# Designing a minibinder for a CARD domain-containing protein

The target was a CARD domain-containing protein from Candidatus Levybacteria.

Target sequence: MLKHFYSYIVETESIEIELANLDLSEKEKEHLLRLVDSNINHSVVDTILSELCEEDKKEFLKHIKNKNQEKSWKMLYSKIQNAEEKIKKAAEDVKKEILEDIRALKKAK

Starting binder sequence: MDIDEMFRRAEEAAYRLFFDLIIEHISADGSPRARRRRRRRRRAPRSLFPRLLRLLMAAKRAQ

The two are predicted to dock like this:
């Protein structure tokens, strides 16, 4: 279950489809998808924090900890130029690498 | 090492890297030495997924 403030603009179905082609149990797929989520979250949060000044970093982390989606987006829209685009890009870059990793494994068989 | 342990260790490593990312961003130490450590710690967990996938598929073929 992926429940981040940005989850509504990031999809992982493409990765799920590529994993479905492998001989994996449902539990194994679940674990792999949790790792995908961790990689995406790392990249997204790194991107956001890199755009914020020191005071704003601490405030943003507070909003994430409290799971306040509304305050998170309100702050990001006011503080980061093209915030939604930057978050999508950070997530898409990770997804692209993961898809390449899966496809490379399938090709090396 | 069994498959459940491989997953557990990968998830723990991802957690540790995310925590290190957070600490690096909120740390006020700007010395050159500290900046070098921060850059090293900010590495994304990019190698965790492909490494785990390769190990998992190899373990399944050995059965």
């Amino acid at each position: 279950m992926l429940k981040h403030f940005y989850s509504y603009i990031v999809e992982t179905e493409s990765i799920e489809i590529e994993l479905a082609n492998l001989d994996l149990s449902e539990k194994e797929k679940e674990h792999l998808l949790r790792l995908v989520d961790s990689n995406i979250n790392h990249s997204v949060v790194d991107t956001i924090l890199s755009e914020l000044c020191e005071e704003d970093k601490k405030e943003f982390l507070k909003h994430i900890k409290n799971k306040n989606q509304e305050k998170s987006w309100k702050m990001l829209y006011s503080k980061i130029q093209n915030a939604e685009e930057k978050i999508k890009k950070a997530a898409e870059d990770v997804k692209k690498e993961i898809l390449e990793d899966i496809r490379a494994l399938k090709k090396a068989k | 090492m069994d498959i459940d342990e491989m997953f557990r260790r990968a998830e723990e490593a991802a957690y540790r890297l995310f925590f290190d990312l957070i600490i690096e961003h909120i740390s006020a130490d700007g010395s050159p030495r500290a900046r070098r450590r921060r850059r090293r710690r900010r590495r994304a967990p990019r190698s965790l997924f492909p490494r785990l996938l390769r190990l998992l598929m190899a373990a399944k073929r050995a059965q």

All structures and effects on binding below are a prediction model's presumably reasonable guesses, and none was measured.

## The target's L32 and L35 and their surroundings

The first variant carried L52N, replacing a binder leucine that lay against target L32. The predicted effect was positive, and this became the parent sequence. N52 rested on target L35 instead, while binder F7 reached target K27 and binder A10 reached L35. A polar residue may suit this spot, although the rearranged contacts offered no clear explanation.

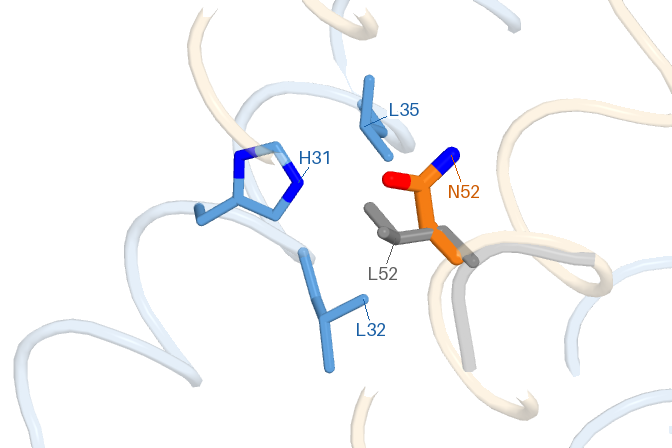
L52N near target H31, L32 and L35, with the old side chain in gray, the new one in orange and target residues in blue. The close-ups each come from a single predicted structure, whose polar contacts are dashed; some don't hold up in repeat predictions, and the text doesn't count them.

Next came D4I+M57Y. Binder D4 had formed a salt bridge with target K27, and M57 had touched target L105. The variant underperformed in silico by a wide margin. I4 made no lasting contact, while Y57 kept L105 and added target K109. The lost charge pair or the bulky ring could have been responsible.

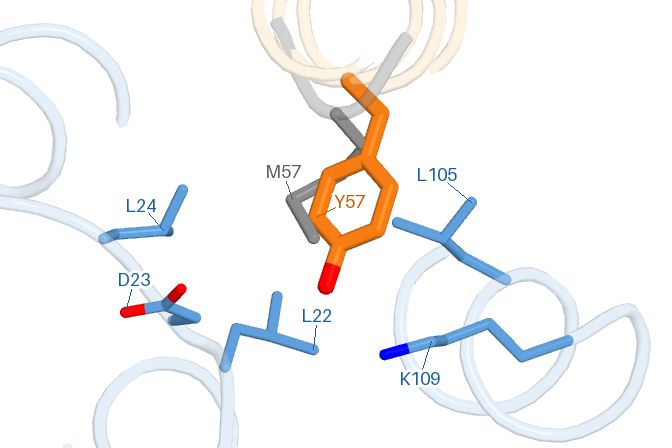
M57Y with target L22, D23, L24, L105 and K109.

D4E+R42H+F49L altered the binder's salt bridges to target K27 (from D4) and D46 (from R42), along with F49, which sat among target L32, V36, I98, D101 and I102. It was predicted to destabilize the complex strongly. E4 preserved its bridge, but H42 lost the one to D46. L49 gained target L35 and no longer reached D101 or I102. Underfilling this hydrophobic pocket plausibly contributed, as did the missing charge.

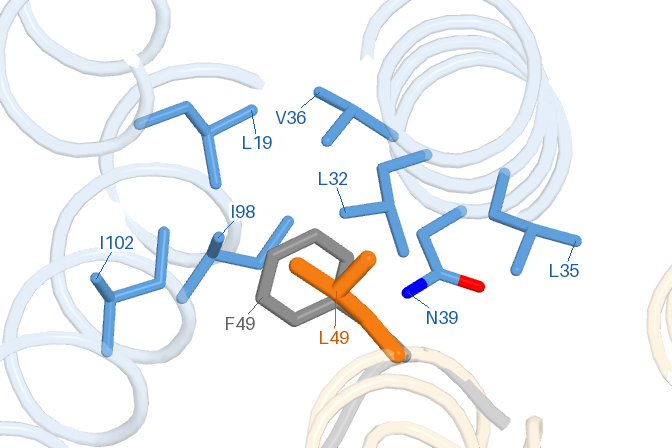
F49L among target L32, L35, V36, I98 and I102.

In I26L+N52Q, the outgoing isoleucine had touched target L61 and the asparagine target L35. This variant outperformed the parent sequence in silico and replaced it. L26 stayed on L61, while Q52 kept L35 and added a hydrogen bond to target H31. Glutamine's extra methylene probably brought its amide within reach, though either substitution could have supplied the gain.

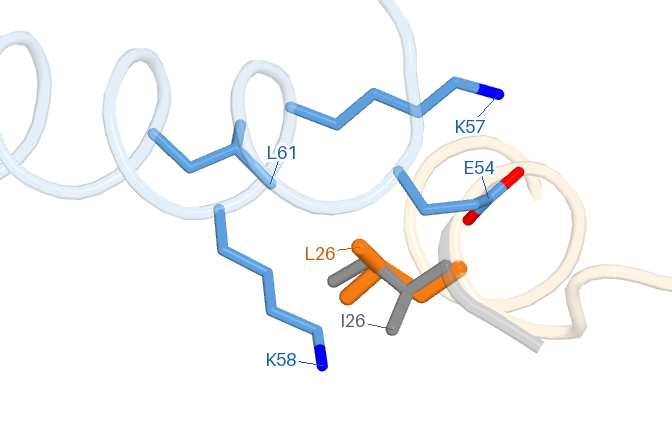
I26L beside target E54, K57, K58 and L61.

F7M+E11K changed two residues on the binder's first helix. F7 had lain across target K27, E28 and H31, while E11 had hydrogen-bonded to H31 and formed a salt bridge with target R34. The predicted effect was negative. M7 covered the same residues as before, but K11 lost both polar interactions and placed a positive charge near R34, making repulsion a likely culprit.

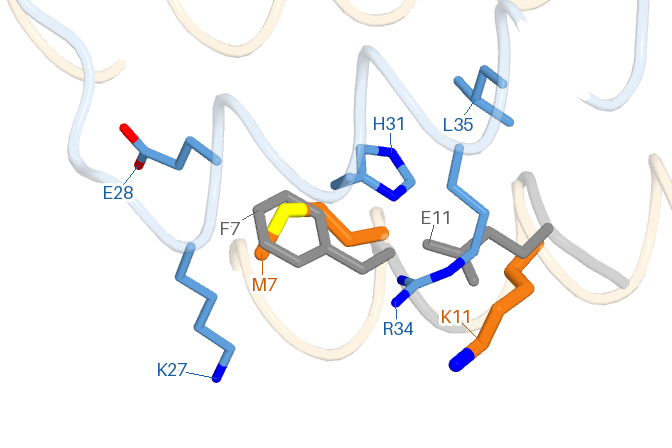
F7M+E11K with target K27, E28, H31, R34 and L35.

L53W enlarged a binder side chain that had nestled against target I102 and L105. A large predicted destabilization followed. W53 left both partners for target L19 and L32, suggesting that the indole ring could not fit where leucine had. A hydrophobic site still sets limits on size and shape.

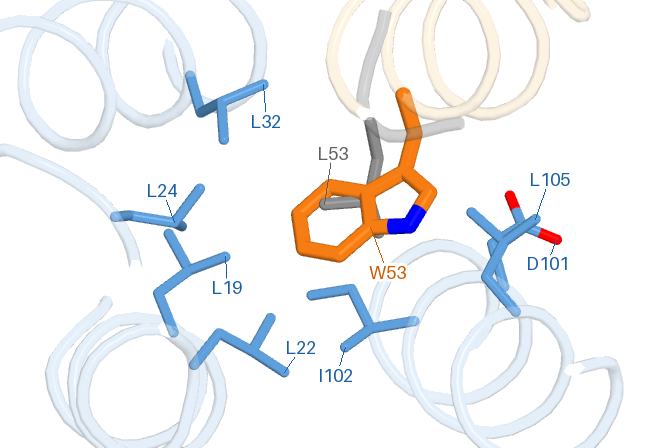
L53W among target L19, L32, I102 and L105.

## Around target H42 and D46

F18N+P45V+P50A replaced a binder phenylalanine touching target H42 and V45, a proline against target N39 and H42, and another proline against target D101. The combination was predicted to stabilize the complex and became the parent sequence.

N18 hydrogen-bonded to target H42 and the backbone of target S38. A50 only grazed the target, but the backbones of binder V45 and R46 now hydrogen-bonded to target N39. Proline lacks a backbone NH, so removing it can free a donor and allow a more regular helix. That and the better polar match at position 18 were both plausible causes, and this variant could not separate them.

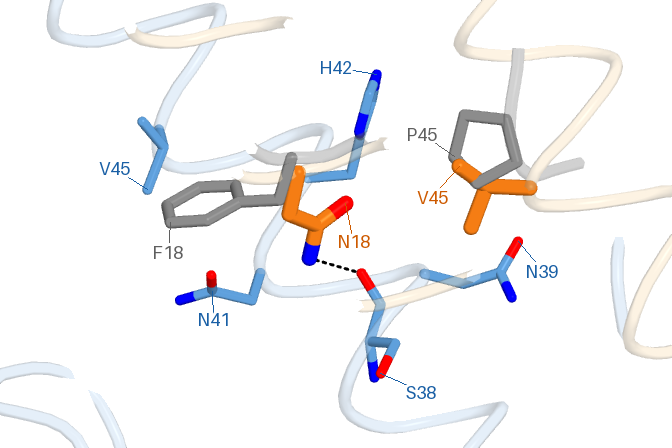
F18N+P45V with target S38, N39, N41, H42 and V45.

Binder H25, changed in H25F, had hydrogen-bonded to target D46, touched target L49 and S50, and bonded through its backbone to target K57. The predicted effect was neutral, so the parent sequence stayed. F25 lay against the same residues without those hydrogen bonds, and binder R38 formed a salt bridge with D46. These interactions may have offset the loss.

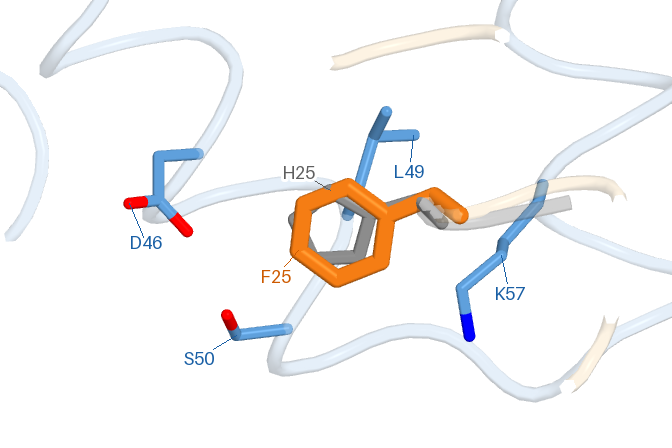
H25F against target D46, L49, S50 and K57.

## The rim near target E28 and K109

F7M+K60A+R61D revisited binder F7, which lay over target K27, E28 and H31. It also removed K60, which touched target L24 and formed a salt bridge with E28, and R61, which touched target K109. The variant performed like the parent sequence in silico. M7 kept the old contacts, A60 lost the bridge, and D61 made one with K109, so one charge pair may have compensated for another.

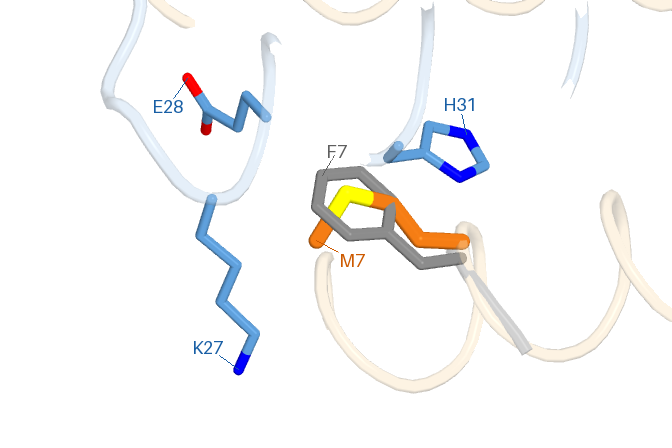
F7M over target K27, E28 and H31.

K60R made a milder change to the binder lysine that met target L24 and E28. Predicted stability was essentially unchanged. R60 retained both interactions and added a hydrogen bond to the backbone of target D23. Such a bond probably earns little at an exposed edge, where water competes for it.

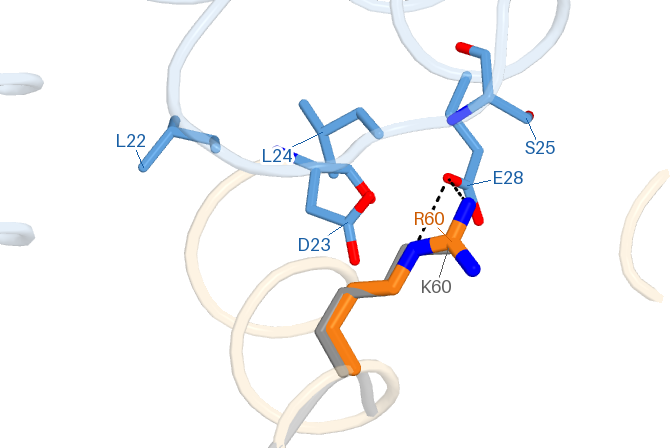
K60R near target D23, L24 and E28.

## The hydrophobic patch and its flanks

L48A+L53F combined a binder leucine that only brushed target L35 with one seated against target L32, I102 and L105. The predicted effect was strongly negative. A48 lost touch with the target, while F53 kept its neighbors and added target L22. Binder R46, however, lost hydrogen bonds to target N39 and E97. As with tryptophan, an oversized ring may have disturbed the fit, although L48A could also have contributed.

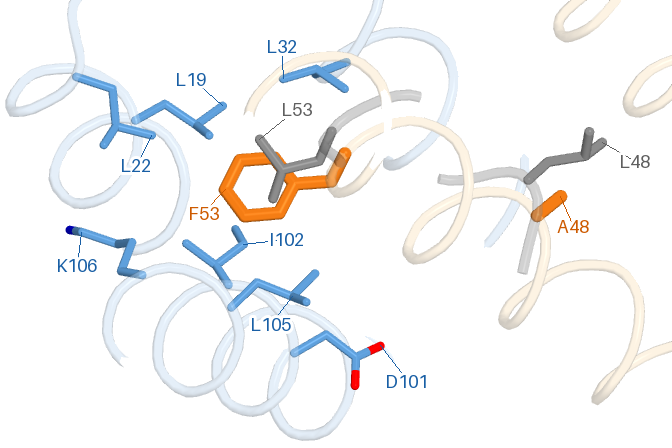
L48A+L53F with target L22, L32, I102 and L105.

In N18Q+K60A+R61D, binder N18 had hydrogen-bonded to target S38 and H42, K60 had met target L24 and E28, and R61 had touched target K109. The variant neither outperformed nor underperformed in silico. Q18 bonded to target N41 and H42, apparently an adequate exchange. A60 lost its salt bridge and this time D61 formed none, suggesting that these terminal charges mattered little.

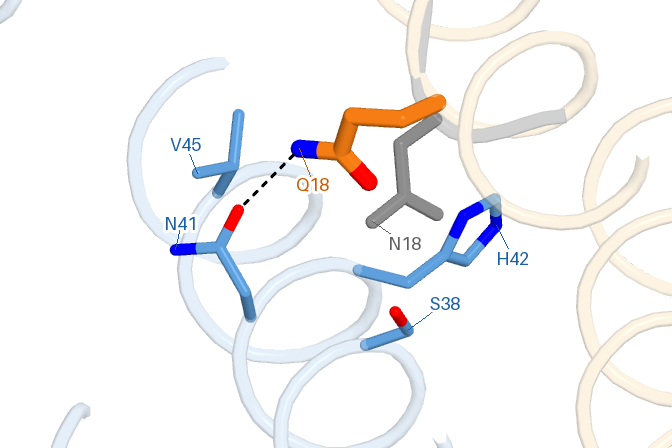
N18Q beside target S38, N41, H42 and V45.

R54K shortened a basic binder residue lying on target L105. No real change in stability was predicted. K54 made the same contact, presumably because both side chains offer an aliphatic stem to the leucine.

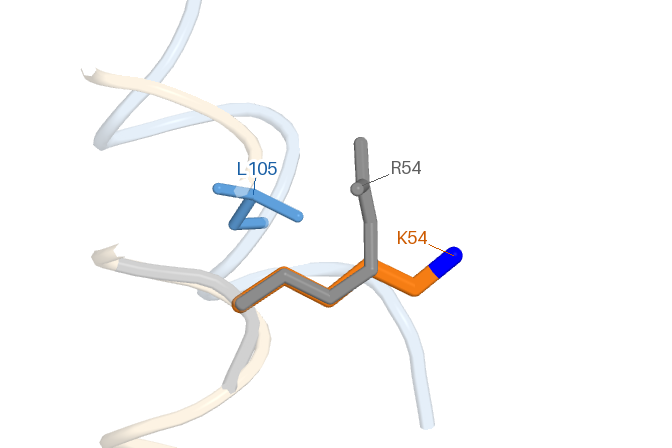
R54K next to target L105.

F7M+M57Q replaced binder F7, over target K27, E28 and H31, and M57, against target L22, L105 and K106. The predicted effect was again neutral. M7 matched the old contacts, while Q57 kept L22 and L105, lost K106 and hydrogen-bonded to the backbone of target D23. Glutamine resembles methionine in length and flexibility, which may matter more here than hydrophobicity.

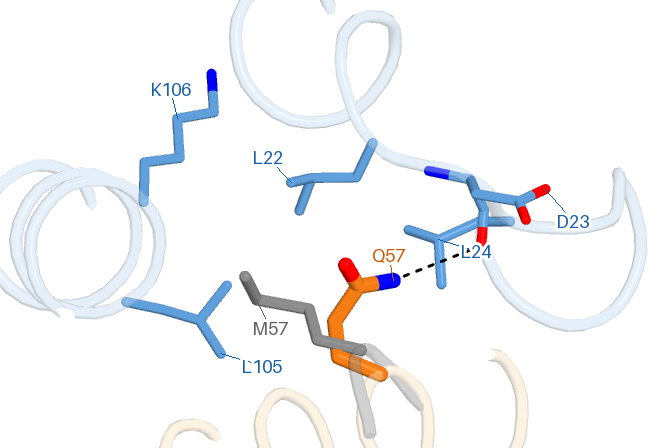
M57Q among target L22, D23, L105 and K106.

R61K exchanged the binder arginine that touched target K109 for lysine. In silico, the variant was level with the parent sequence. K61 made no persistent contact, further evidence that this position contributed little.

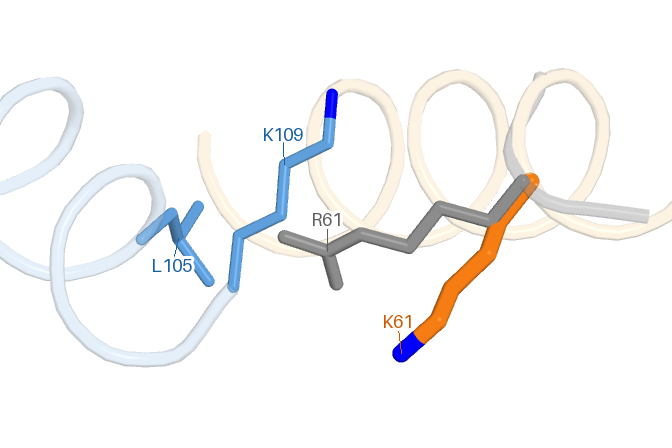
R61K near target L105 and K109.

E11A+L17Y+F49Y changed binder E11, the partner of target H31 and R34; L17, which skimmed target H42; and F49, lodged among target L32, L35, V36, I98 and I102. This combination was predicted to destabilize the complex. A11 lost its interactions, Y17 remained peripheral, and Y49 lost L35 and I102. Removing the salt bridge and introducing a hydroxyl into a greasy pocket were both credible causes.

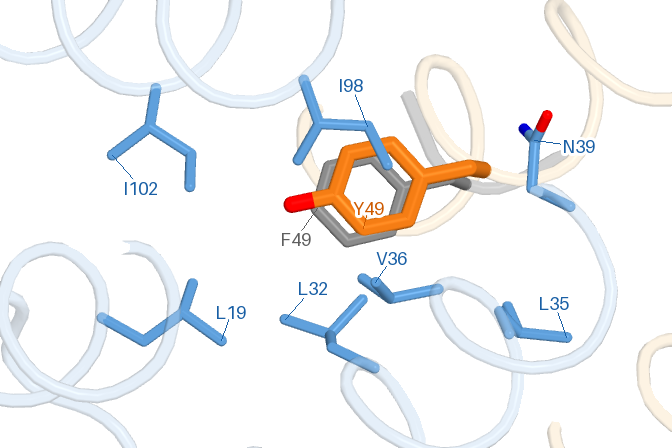
F49Y among target L32, L35, V36, I98 and I102.

## Along the target helix from K27 to H42

D4S+L56I+K60R involved binder D4, paired with target K27; L56, against target E28 and L32; and K60, which met target L24 and E28. Predicted stability hardly moved. S4 hydrogen-bonded to K27, I56 kept the leucine's contacts, and R60 again added a bond to target D23. Each replacement preserved much of the old role, and an acid at position 4 seemed dispensable.

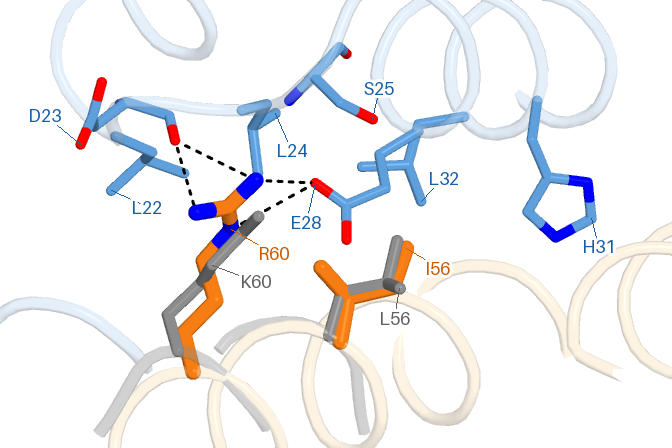
L56I+K60R with target D23, L24, E28 and L32.

N18S shortened the binder residue that hydrogen-bonded to target H42 and the S38 backbone. The predicted effect was negligible. S18 kept only the bond to H42. Asparagine, glutamine and serine all made that bond, which may explain why they were interchangeable.

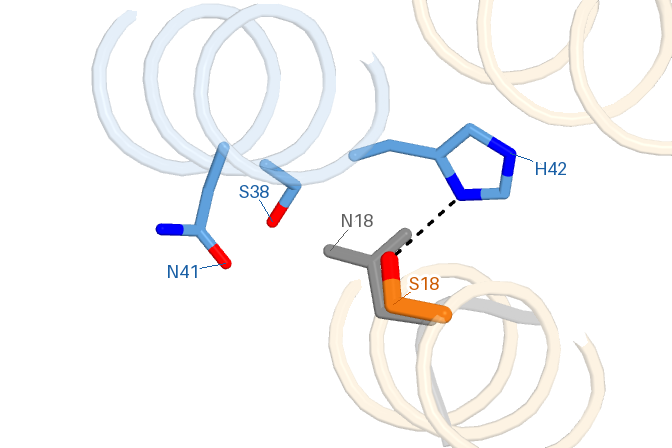
N18S beside target S38, N41 and H42.

F7M was then tested alone, removing the binder ring that covered target K27, E28 and H31. It matched the parent sequence in silico. M7 covered the same surface, so aromaticity appeared unnecessary. Although the parent sequence had since changed, this pointed to E11K as the cause of the predicted loss in F7M+E11K.

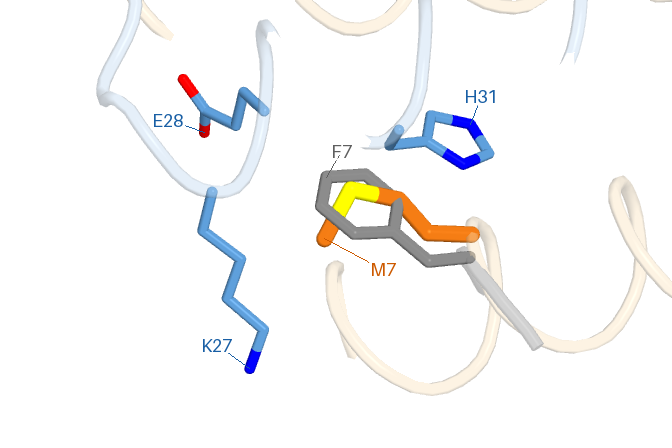
F7M against target K27, E28 and H31.

## What the target wants from a binder

The best design was the one reached with F18N+P45V+P50A. Relative to the start it carried F18N+I26L+P45V+P50A+L52Q, and it outperformed that sequence in silico by a large margin, with a confidently predicted interface.

Final binder sequence: MDIDEMFRRAEEAAYRLNFDLIIEHLSADGSPRARRRRRRRRRAVRSLFARQLRLLMAAKRAQ

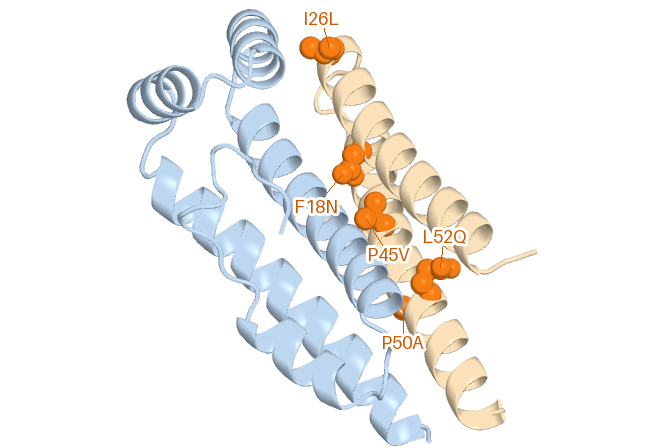
The whole final complex, with the target in pale blue, the binder in pale orange and side chains that differ from the start as orange spheres.

The predictions favored a closely fitted hydrophobic center, with binder F49 among target L32, L35, V36, I98 and I102, and binder L53 against target L32, I102 and L105. Every variant that changed either position underperformed in silico, although only L53W was tested alone. Aromatic rings at 53 and leucine or tyrosine at 49 looked best avoided.

Around that center, the predictions favored polar partners: glutamate at binder position 11 for target H31 and R34, glutamine at 52 for H31 and L35, and a small or medium hydrogen-bonding side chain at 18 for target H42. The favored design also lacked prolines at 45 and 50, leaving the binder backbone at 45 and 46 bonded to target N39. Binder R42 and R46 met target E97, with R46 also reaching E100 and D101, while binder L21, I22 and L26 covered target V45 and L61.

Binder positions 7, 25, 54, 56, 60 and 61 accepted the replacements tried with little predicted change, and 4 and 57 accepted serine and glutamine, respectively. The modelled results argued against a positive charge facing target R34 and against combining isoleucine at 4 with tyrosine at 57. Extra contacts at the rim brought no predicted gain.